Designing a small helical binder for a bacterial response regulatory domain

A binder for this site has to cover greasy side chains while accommodating the charged and polar groups mixed in among them. The target, a bacterial response regulatory domain-containing protein, offers a mostly helical surface on which L50, F51, I78 and Y85 share space with R47, D55, E74 and S77. Burying nonpolar surface is generally favorable, whereas taking water from a polar group is costly unless a new partner replaces it.

Target sequence: MTPDITPLPAPAGHRILIVESEVAAADELARLMGEMGHTVQVAADARSALFGLQDFEPHLVLLGTYLADMPGYELSSILRGAAQYSSHFRHVGLLYVADRHKVLKHRFVGAPEVPIAHYIFKPLNGAEVREKVTRALRENAP

Starting binder sequence: DRRRHLRRIRRFLPMLIRLIRFFARRGGPSSQRKVKSLARIAIDALKELKADHPGNADFVEKMLKVVEKIEAQQ

This is the structural model for those sequences.
């Protein structure tokens, strides 16, 4: 018999901010991060994400493509600008949550500076999410 | 609780205004879009603070003028 209510903590115990307007995707990402032992906060829009950057101080942001108050790419541009401004944000990792079809169509034109390894594709795959999150946390460790 | 939320807004606003100033100084269409987006967020947060804290009216009005001035200069 396996307990179903207490995830095992991950060795790192990192803080993950999920910025995603699609409720089903946000819930699944939160579940996966919790199973890995991470502390999770969910923001459904850019305003809530900015609150989280201040108060939650995430090690990693999982950023959806579409948010109610601005496009996800605009928020990512704001985050990268903040890294230039303040060391507080300099080491915050970033992974994009996007539809596979849209990314594959635009990887040569739309966002050429963002490697495929920095994308988590919908529909979500648990093994992919775990691998990419683990890698991102390692790459952004101080 | 509502009091905790308003405290978060007060701590949040200085960071947000600094980001707005940063992008406003850089200039250009991309930075102007960021200024407008961040300014809207700041204005909405200030209106929440004003609605629930009449004693902070002077602080809120001062901050609104700062944000609006930056936005108008874009």
């Amino acid at each position: 018999m396996t307990p179903d209510i207490t995830p095992l903590p991950a060795p790192a115990g990192h803080r993950i901010l999920i910025v995603e307007s699609e409720v089903a995707a946000a819930d699944e990402l939160a579940r996966l991060m919790g199973e890995m032992g991470h502390t999770v906060q969910v923001a459904a829009d850019a305003r809530s994400a900015l609150f989280g950057l201040q108060d939650f101080e995430p090690h990693l942001v999982l950023l959806g493509t579409y948010l109610a108050d601005m496009p996800g790419y605009e928020l990512s541009s704001i985050l990268r600008g903040a890294a230039q401004y303040s060391s507080h944000f300099r080491h915050v990792g970033l992974l994009y949550v996007a539809d596979r079809h849209k990314v594959l169509k635009h990887r040569f034109v739309g966002a050429p500076e963002v490697p495929i390894a920095h994308y988590i594709f919908k529909p979500l795959n648990g093994a992919e999410v775990r691998e990419k999150v683990t890698r991102a946390l390692r790459e952004n460790a101080p | 609780d509502r009091r905790r939320h308003l405290r978060r807004i007060r701590r949040f606003l200085p960071m947000l205004i600094r980001l707005i100033r940063f992008f406003a100084r850089r200039g250009g269409p991309s930075s102007q879009r960021k200024v407008k987006s961040l300014a809207r967020i700041a204005i909405d947060a200030l209106k929440e603070l004003k609605a629930d804290h009449p004693g902070n009216a002077d602080f809120v009005e001062k901050m609104l003028k700062v944000v609006e001035k930056i936005e108008a200069q874009q």

All the structures and outcomes here are computed predictions, with no affinity measurements behind them.

The starting binder uses two helices. On helix 1, its R8 and R11 form salt bridges with target D55, I9 lies against target F51, and F12 covers target L50 and F51. Farther along, binder M15, R18, L19, F22 and F23 span a strip of the target made of Q54, F89, Y85, A82, G81 and I78. On helix 2, binder K34 hydrogen-bonds to target S77 and joins L38 against target I78, while I41 and E48 meet target R47. Every mutation is in the binder, and each design is made from and compared with the best design so far.

L19A is predicted to be harmful. In helix 1, L19 rests against target A82, and with alanine the binder has no reliably modelled placement. A82 has only a methyl side chain, so the binder probably has to supply the bulk that fills this space.

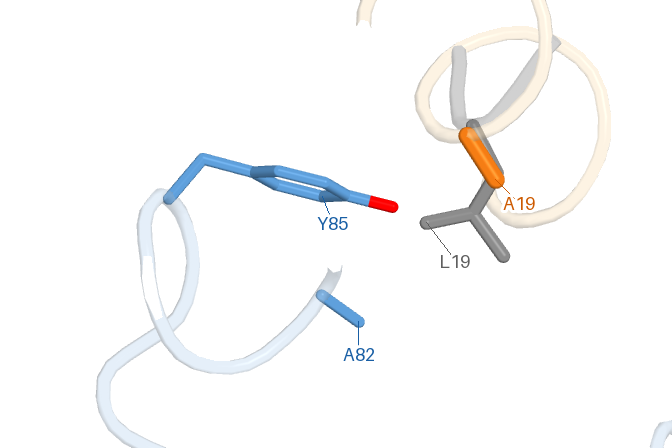
L19A near target A82 and Y85, with the old side chain in gray, the new one in orange and target residues in blue. Here and below, any dashes link polar atoms that lie close in one sampled model; the text follows the consensus of the predictions, so the two can differ.

The pair L38E and E48S, both in helix 2, is predicted to be very harmful. L38 covers target I78 and E48 forms a salt bridge with target R47, but the new design's docking is uncertain. Glutamate would bring charge to a greasy spot, and serine cannot form a salt bridge. Either could explain the result.

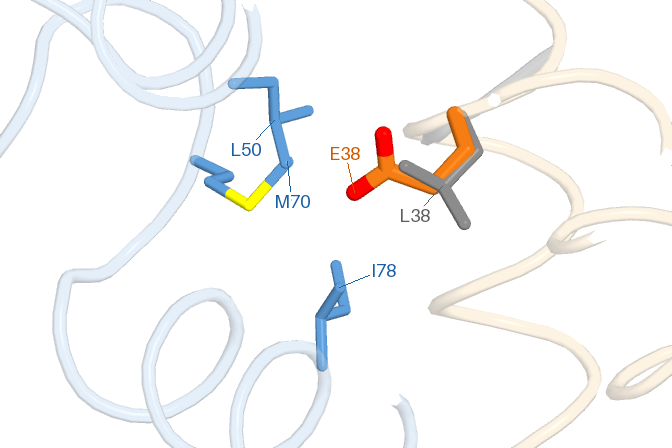
L38E, overlaid on the earlier pose, with target L50, M70 and I78.

Combining R8M with L16F in helix 1 is also predicted to be very harmful. R8 pairs with target D55, while L16 only grazes target L50. No dependable arrangement emerges for the variant. Methionine removes a positive charge and phenylalanine may crowd its neighbors, though the two effects cannot be separated.

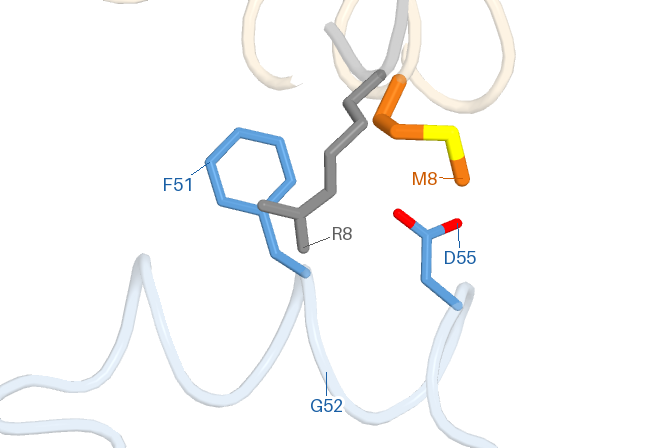
R8M, overlaid on the earlier pose, with target F51, G52 and D55.

R8H together with I41Y is predicted to do great harm. The original residues bridge to target D55 and lean on target R47, respectively, and the variant's position on the target is unresolved. Histidine is shorter than arginine and mostly uncharged at neutral pH, while tyrosine needs more room than isoleucine. Both are plausible causes.

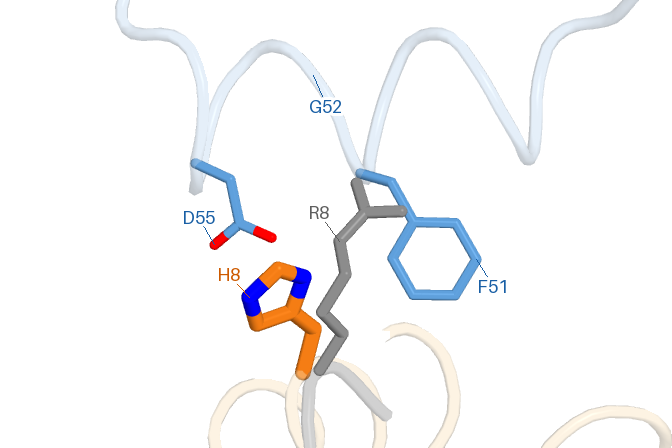
R8H, overlaid on the earlier pose, with target F51, G52 and D55.

R26K is predicted to be harmless, with no clear gain. R26, in helix 1, has no lasting partner on the target, whereas lysine makes a hydrogen bond to target Q84. An exposed hydrogen bond may add little because it merely replaces bonds to water. The starting sequence remains the best design so far.

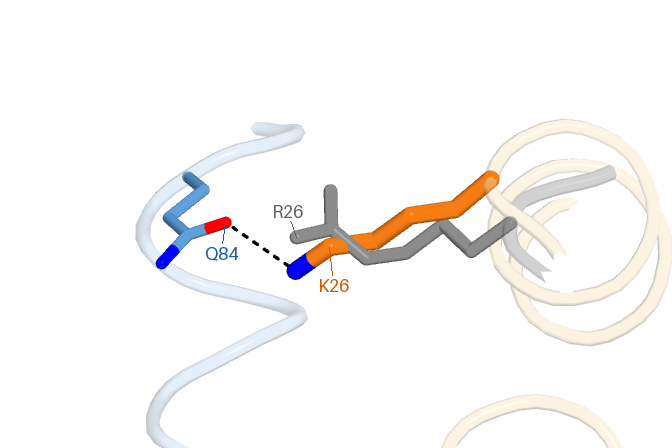
R26K with target Q84.

For R11F, the predicted effect is very harmful. R11 forms a salt bridge from helix 1 to target D55, and with phenylalanine the complex cannot be modelled with confidence. An aromatic ring offers the carboxylate neither a positive charge nor a hydrogen-bond donor. This single mutation suggests that R11 matters even with R8 still present.

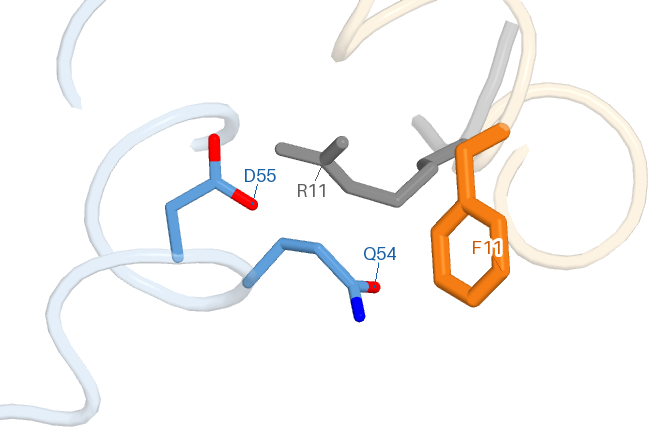
R11F, overlaid on the earlier pose, with target Q54 and D55.

R3A is predicted to be harmless and leaves the design about level. Neither arginine nor alanine at this early position in helix 1 keeps contact with the target. The contrast with R11 suggests that an arginine's value depends on having a partner within reach. The mutation is not kept.

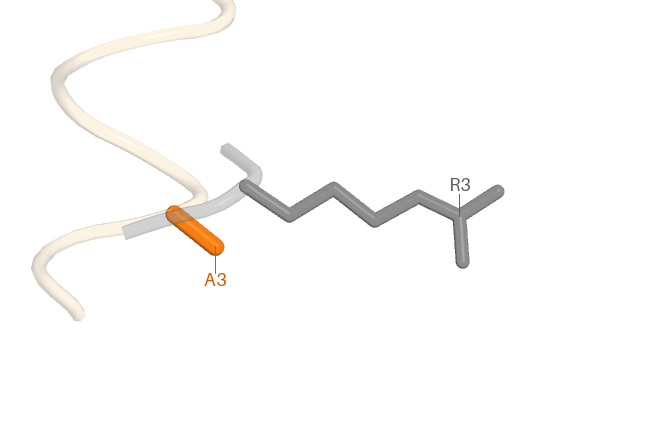
R3A, with no target residue close enough to draw.

I41V with E48Y is predicted to be strongly harmful. Both original helix 2 residues engage target R47, one through nonpolar contact and the other through a salt bridge, and the variant finds no convincing fit. Valine trims the contact surface and tyrosine removes the negative charge, so the hold on R47 may weaken in either way.

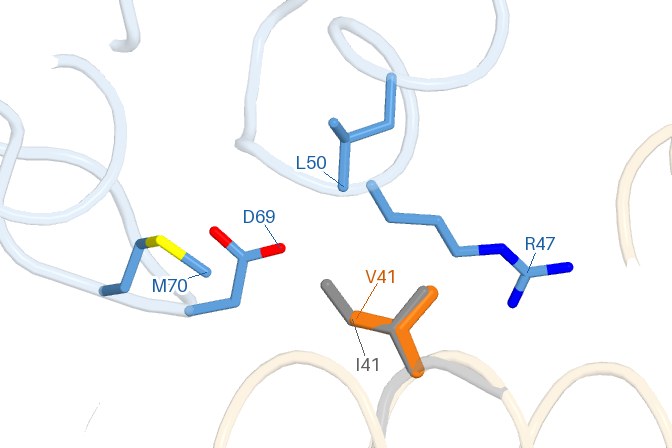
I41V, overlaid on the earlier pose, with target R47, L50, D69 and M70.

Making M15Y and K34V together is predicted to be very harmful. M15 in helix 1 touches target Q54 and F89, and K34 in helix 2 lies along target S77 and I78, hydrogen-bonding to the serine. The new contacts cannot be assigned reliably. Tyrosine may fit poorly where flexible methionine sits, and valine has no side-chain donor, but neither is tested alone.

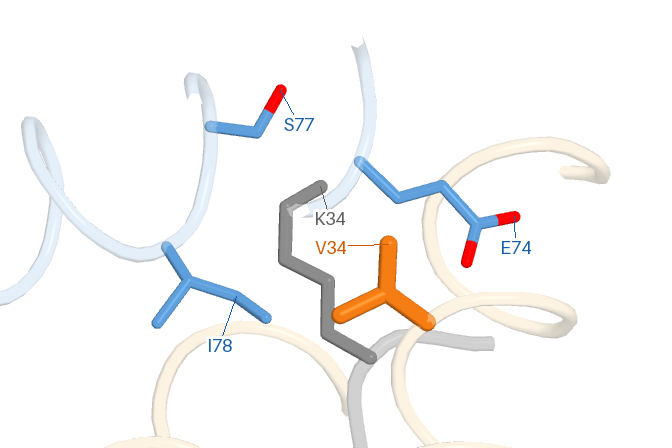
K34V with target E74, S77 and I78.

D44Y is predicted to be very harmful as well. D44, in helix 2, only brushes target R47, yet replacing it leaves the binding mode in doubt. So slight a contact does not readily explain the loss. The aspartate may contribute a nearby negative charge, or the large ring may obstruct the approach to R47.

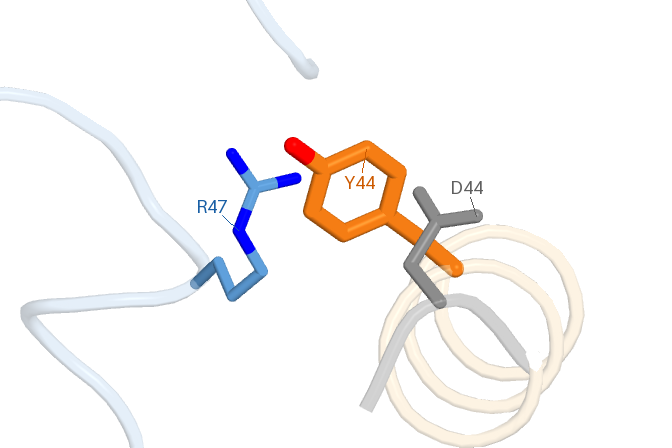
D44Y with target R47.

R8K combined with K34H is predicted to be very helpful. At position 8, the salt bridge to target D55 gives way to simple contact by lysine. At position 34, histidine retains the hydrogen bond to target S77 and the contact with target I78, and also touches and hydrogen-bonds to target E74. Its compact ring, with two polar nitrogens, seems well suited to this boundary between polar and greasy surface. That makes K34H a tempting explanation, although neither mutation can be credited alone. Both are carried forward in the new best design so far.

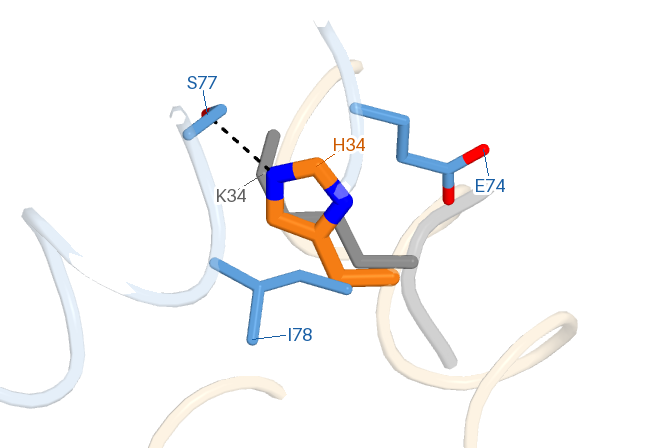
K34H with target E74, S77 and I78.

L19F with F22Y, both in helix 1, is predicted to be harmful. F19 keeps the contact with target A82 and reaches target F89, but Y22 retains only target Y85 and loses target G81. Binder F12 also loses a contact it has by now made with target Q54. The added bulk may shift the helix, outweighing the new contact. Together with L19A, this hints that leucine is a good size at position 19, though F22Y could be responsible here.

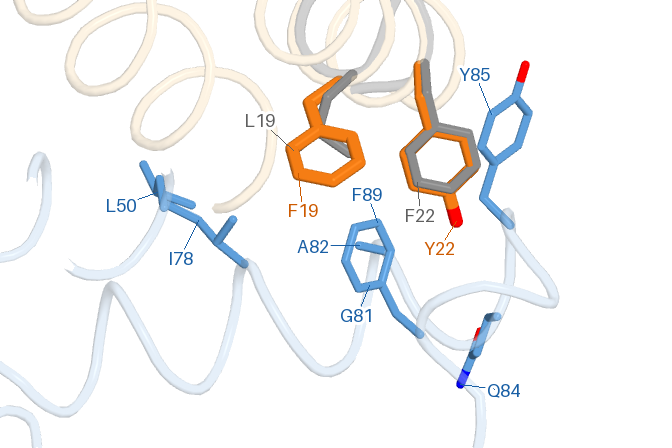
L19F and F22Y with target L50, I78, G81, A82, Q84, Y85 and F89.

The combination of I9A and K69E is predicted to be helpful. Alanine in helix 1 still touches target F51, position 69 in helix 3 stays out of the interface, and binder K8 loses its contact with target D55. These contacts do not explain the gain. Alanine favors helices, and glutamate reduces the binder's large positive charge, so an indirect effect is possible. Both mutations join the best design so far.

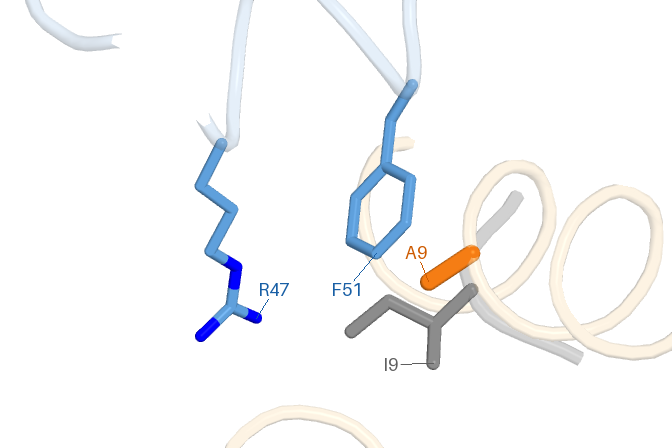
I9A with target R47 and F51.

H34F is predicted to be severely harmful. H34 hydrogen-bonds to target E74 and S77 and nestles against both and against target I78, while the phenylalanine variant has no trustworthy docked structure. Phenylalanine keeps a flat ring but is larger and lacks the nitrogens. Since lysine and histidine both hydrogen-bond here, position 34 appears to need polar chemistry.

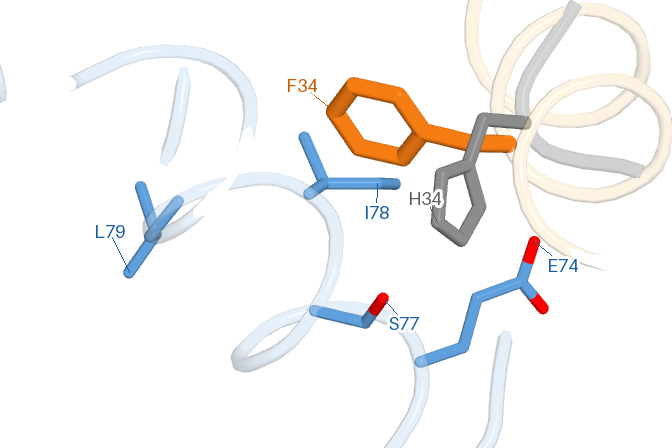
H34F, overlaid on the earlier pose, with target E74, S77, I78 and L79.

L46A is predicted to be helpful. Position 46, in helix 2, makes no persistent contact with the target before or after. The changes appear on helix 1, where binder K8 gains contact and a backbone hydrogen bond with target Q54, and binder F12 reaches target R47. A smaller side chain may let the binder's helices settle differently against the target. This becomes the best design so far.

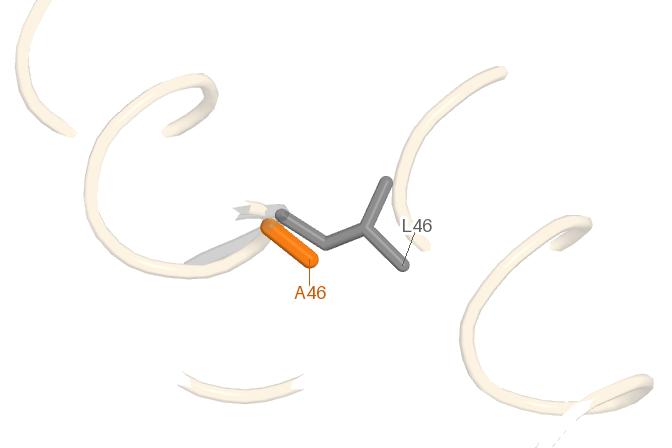
L46A, with no target residue close enough to draw.

Prediction rates F12Y as very harmful. F12 now sits among target R47, L50, F51 and Q54, with a backbone hydrogen bond to Q54. Tyrosine hydrogen-bonds to R47 and still touches F51, but gives up L50 and Q54. Binder K8 also loses its hold on target Q54, and binder M15 leaves target L50. Accommodating the hydroxyl probably displaces this stretch of helix 1, so the new hydrogen bond comes at the expense of a close fit.

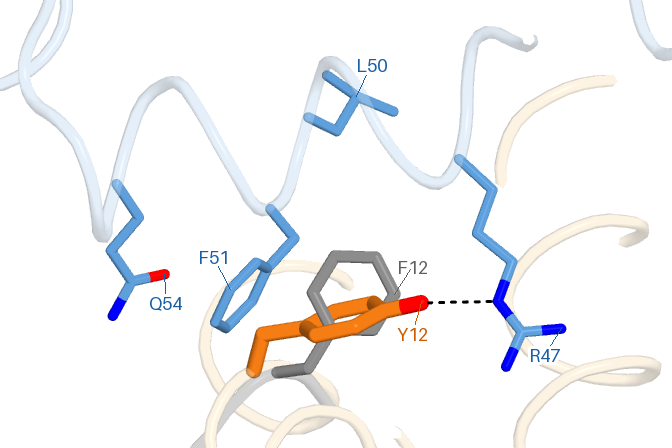
F12Y with target R47, L50, F51 and Q54.

R18N is predicted to be harmless, changing little. By this stage R18 in helix 1 only skims target Y85, and asparagine does the same. Neither length nor positive charge seems important at this edge, and the best design so far keeps its arginine.

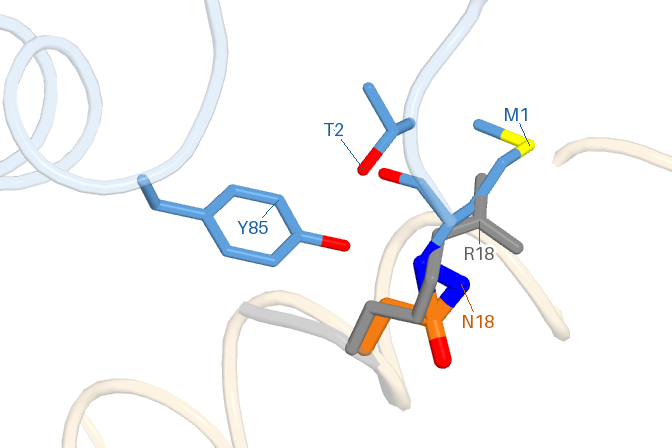
R18N with target M1, T2 and Y85.

E48D, too, is predicted to be harmless, without an advantage. Aspartate in helix 2 preserves the salt bridge to target R47 despite being one carbon shorter, perhaps because the flexible arginine can adjust. The design does not advance, so glutamate stays.

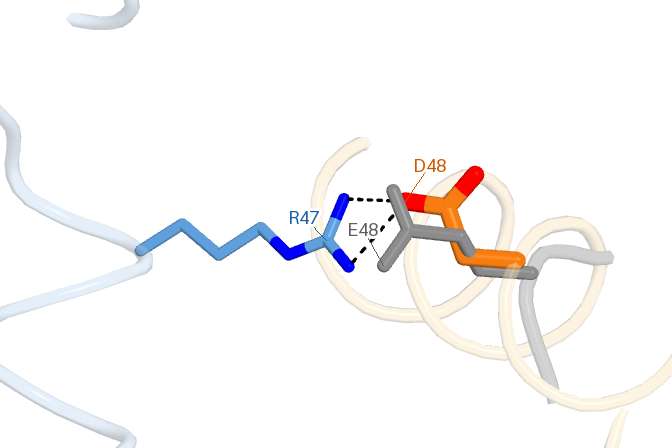
E48D with target R47.

The best design overall carries R8K, I9A, K34H, L46A and K69E. It is predicted to bind far better than the start, and its interface is modelled with confidence.

Final binder sequence: DRRRHLRKARRFLPMLIRLIRFFARRGGPSSQRHVKSLARIAIDAAKELKADHPGNADFVEKMLKVVEEIEAQQ

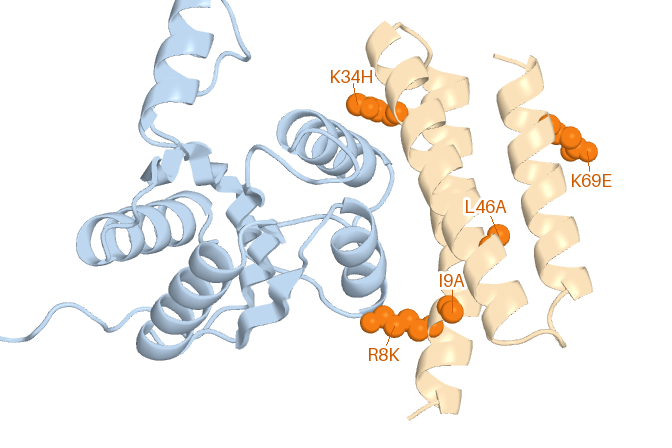
The final complex, with the target in pale blue, the binder in pale orange and side chains that differ from the start as orange spheres.

For this target, the predictions favor a nonpolar center bordered by matched polar groups. On binder helix 1, that means phenylalanine at 12 against target R47, L50, F51 and Q54, and leucine at 19 over target A82. Binder M15, F22, F23, L38 and I41 complete the nonpolar face, although none is tested alone. Positive side chains suit binder positions 8 and 11, both of which form salt bridges with target D55 in the final model. Position 34 favors a hydrogen-bonding residue, with histidine linking target E74 and S77, and binder R33 and S37 also engage E74 in that model. At 48, either glutamate or aspartate serves target R47.

The predictions argue against a hydroxyl on binder F12, shrinking L19 to alanine, phenylalanine at 11 or 34, and tyrosine at 44. Binder positions 3, 18 and 26 tolerate the changes tried, while alanine at 46 is favored without touching the target. Above all, the predictions favor preserving the fit of the whole face over gaining an isolated contact.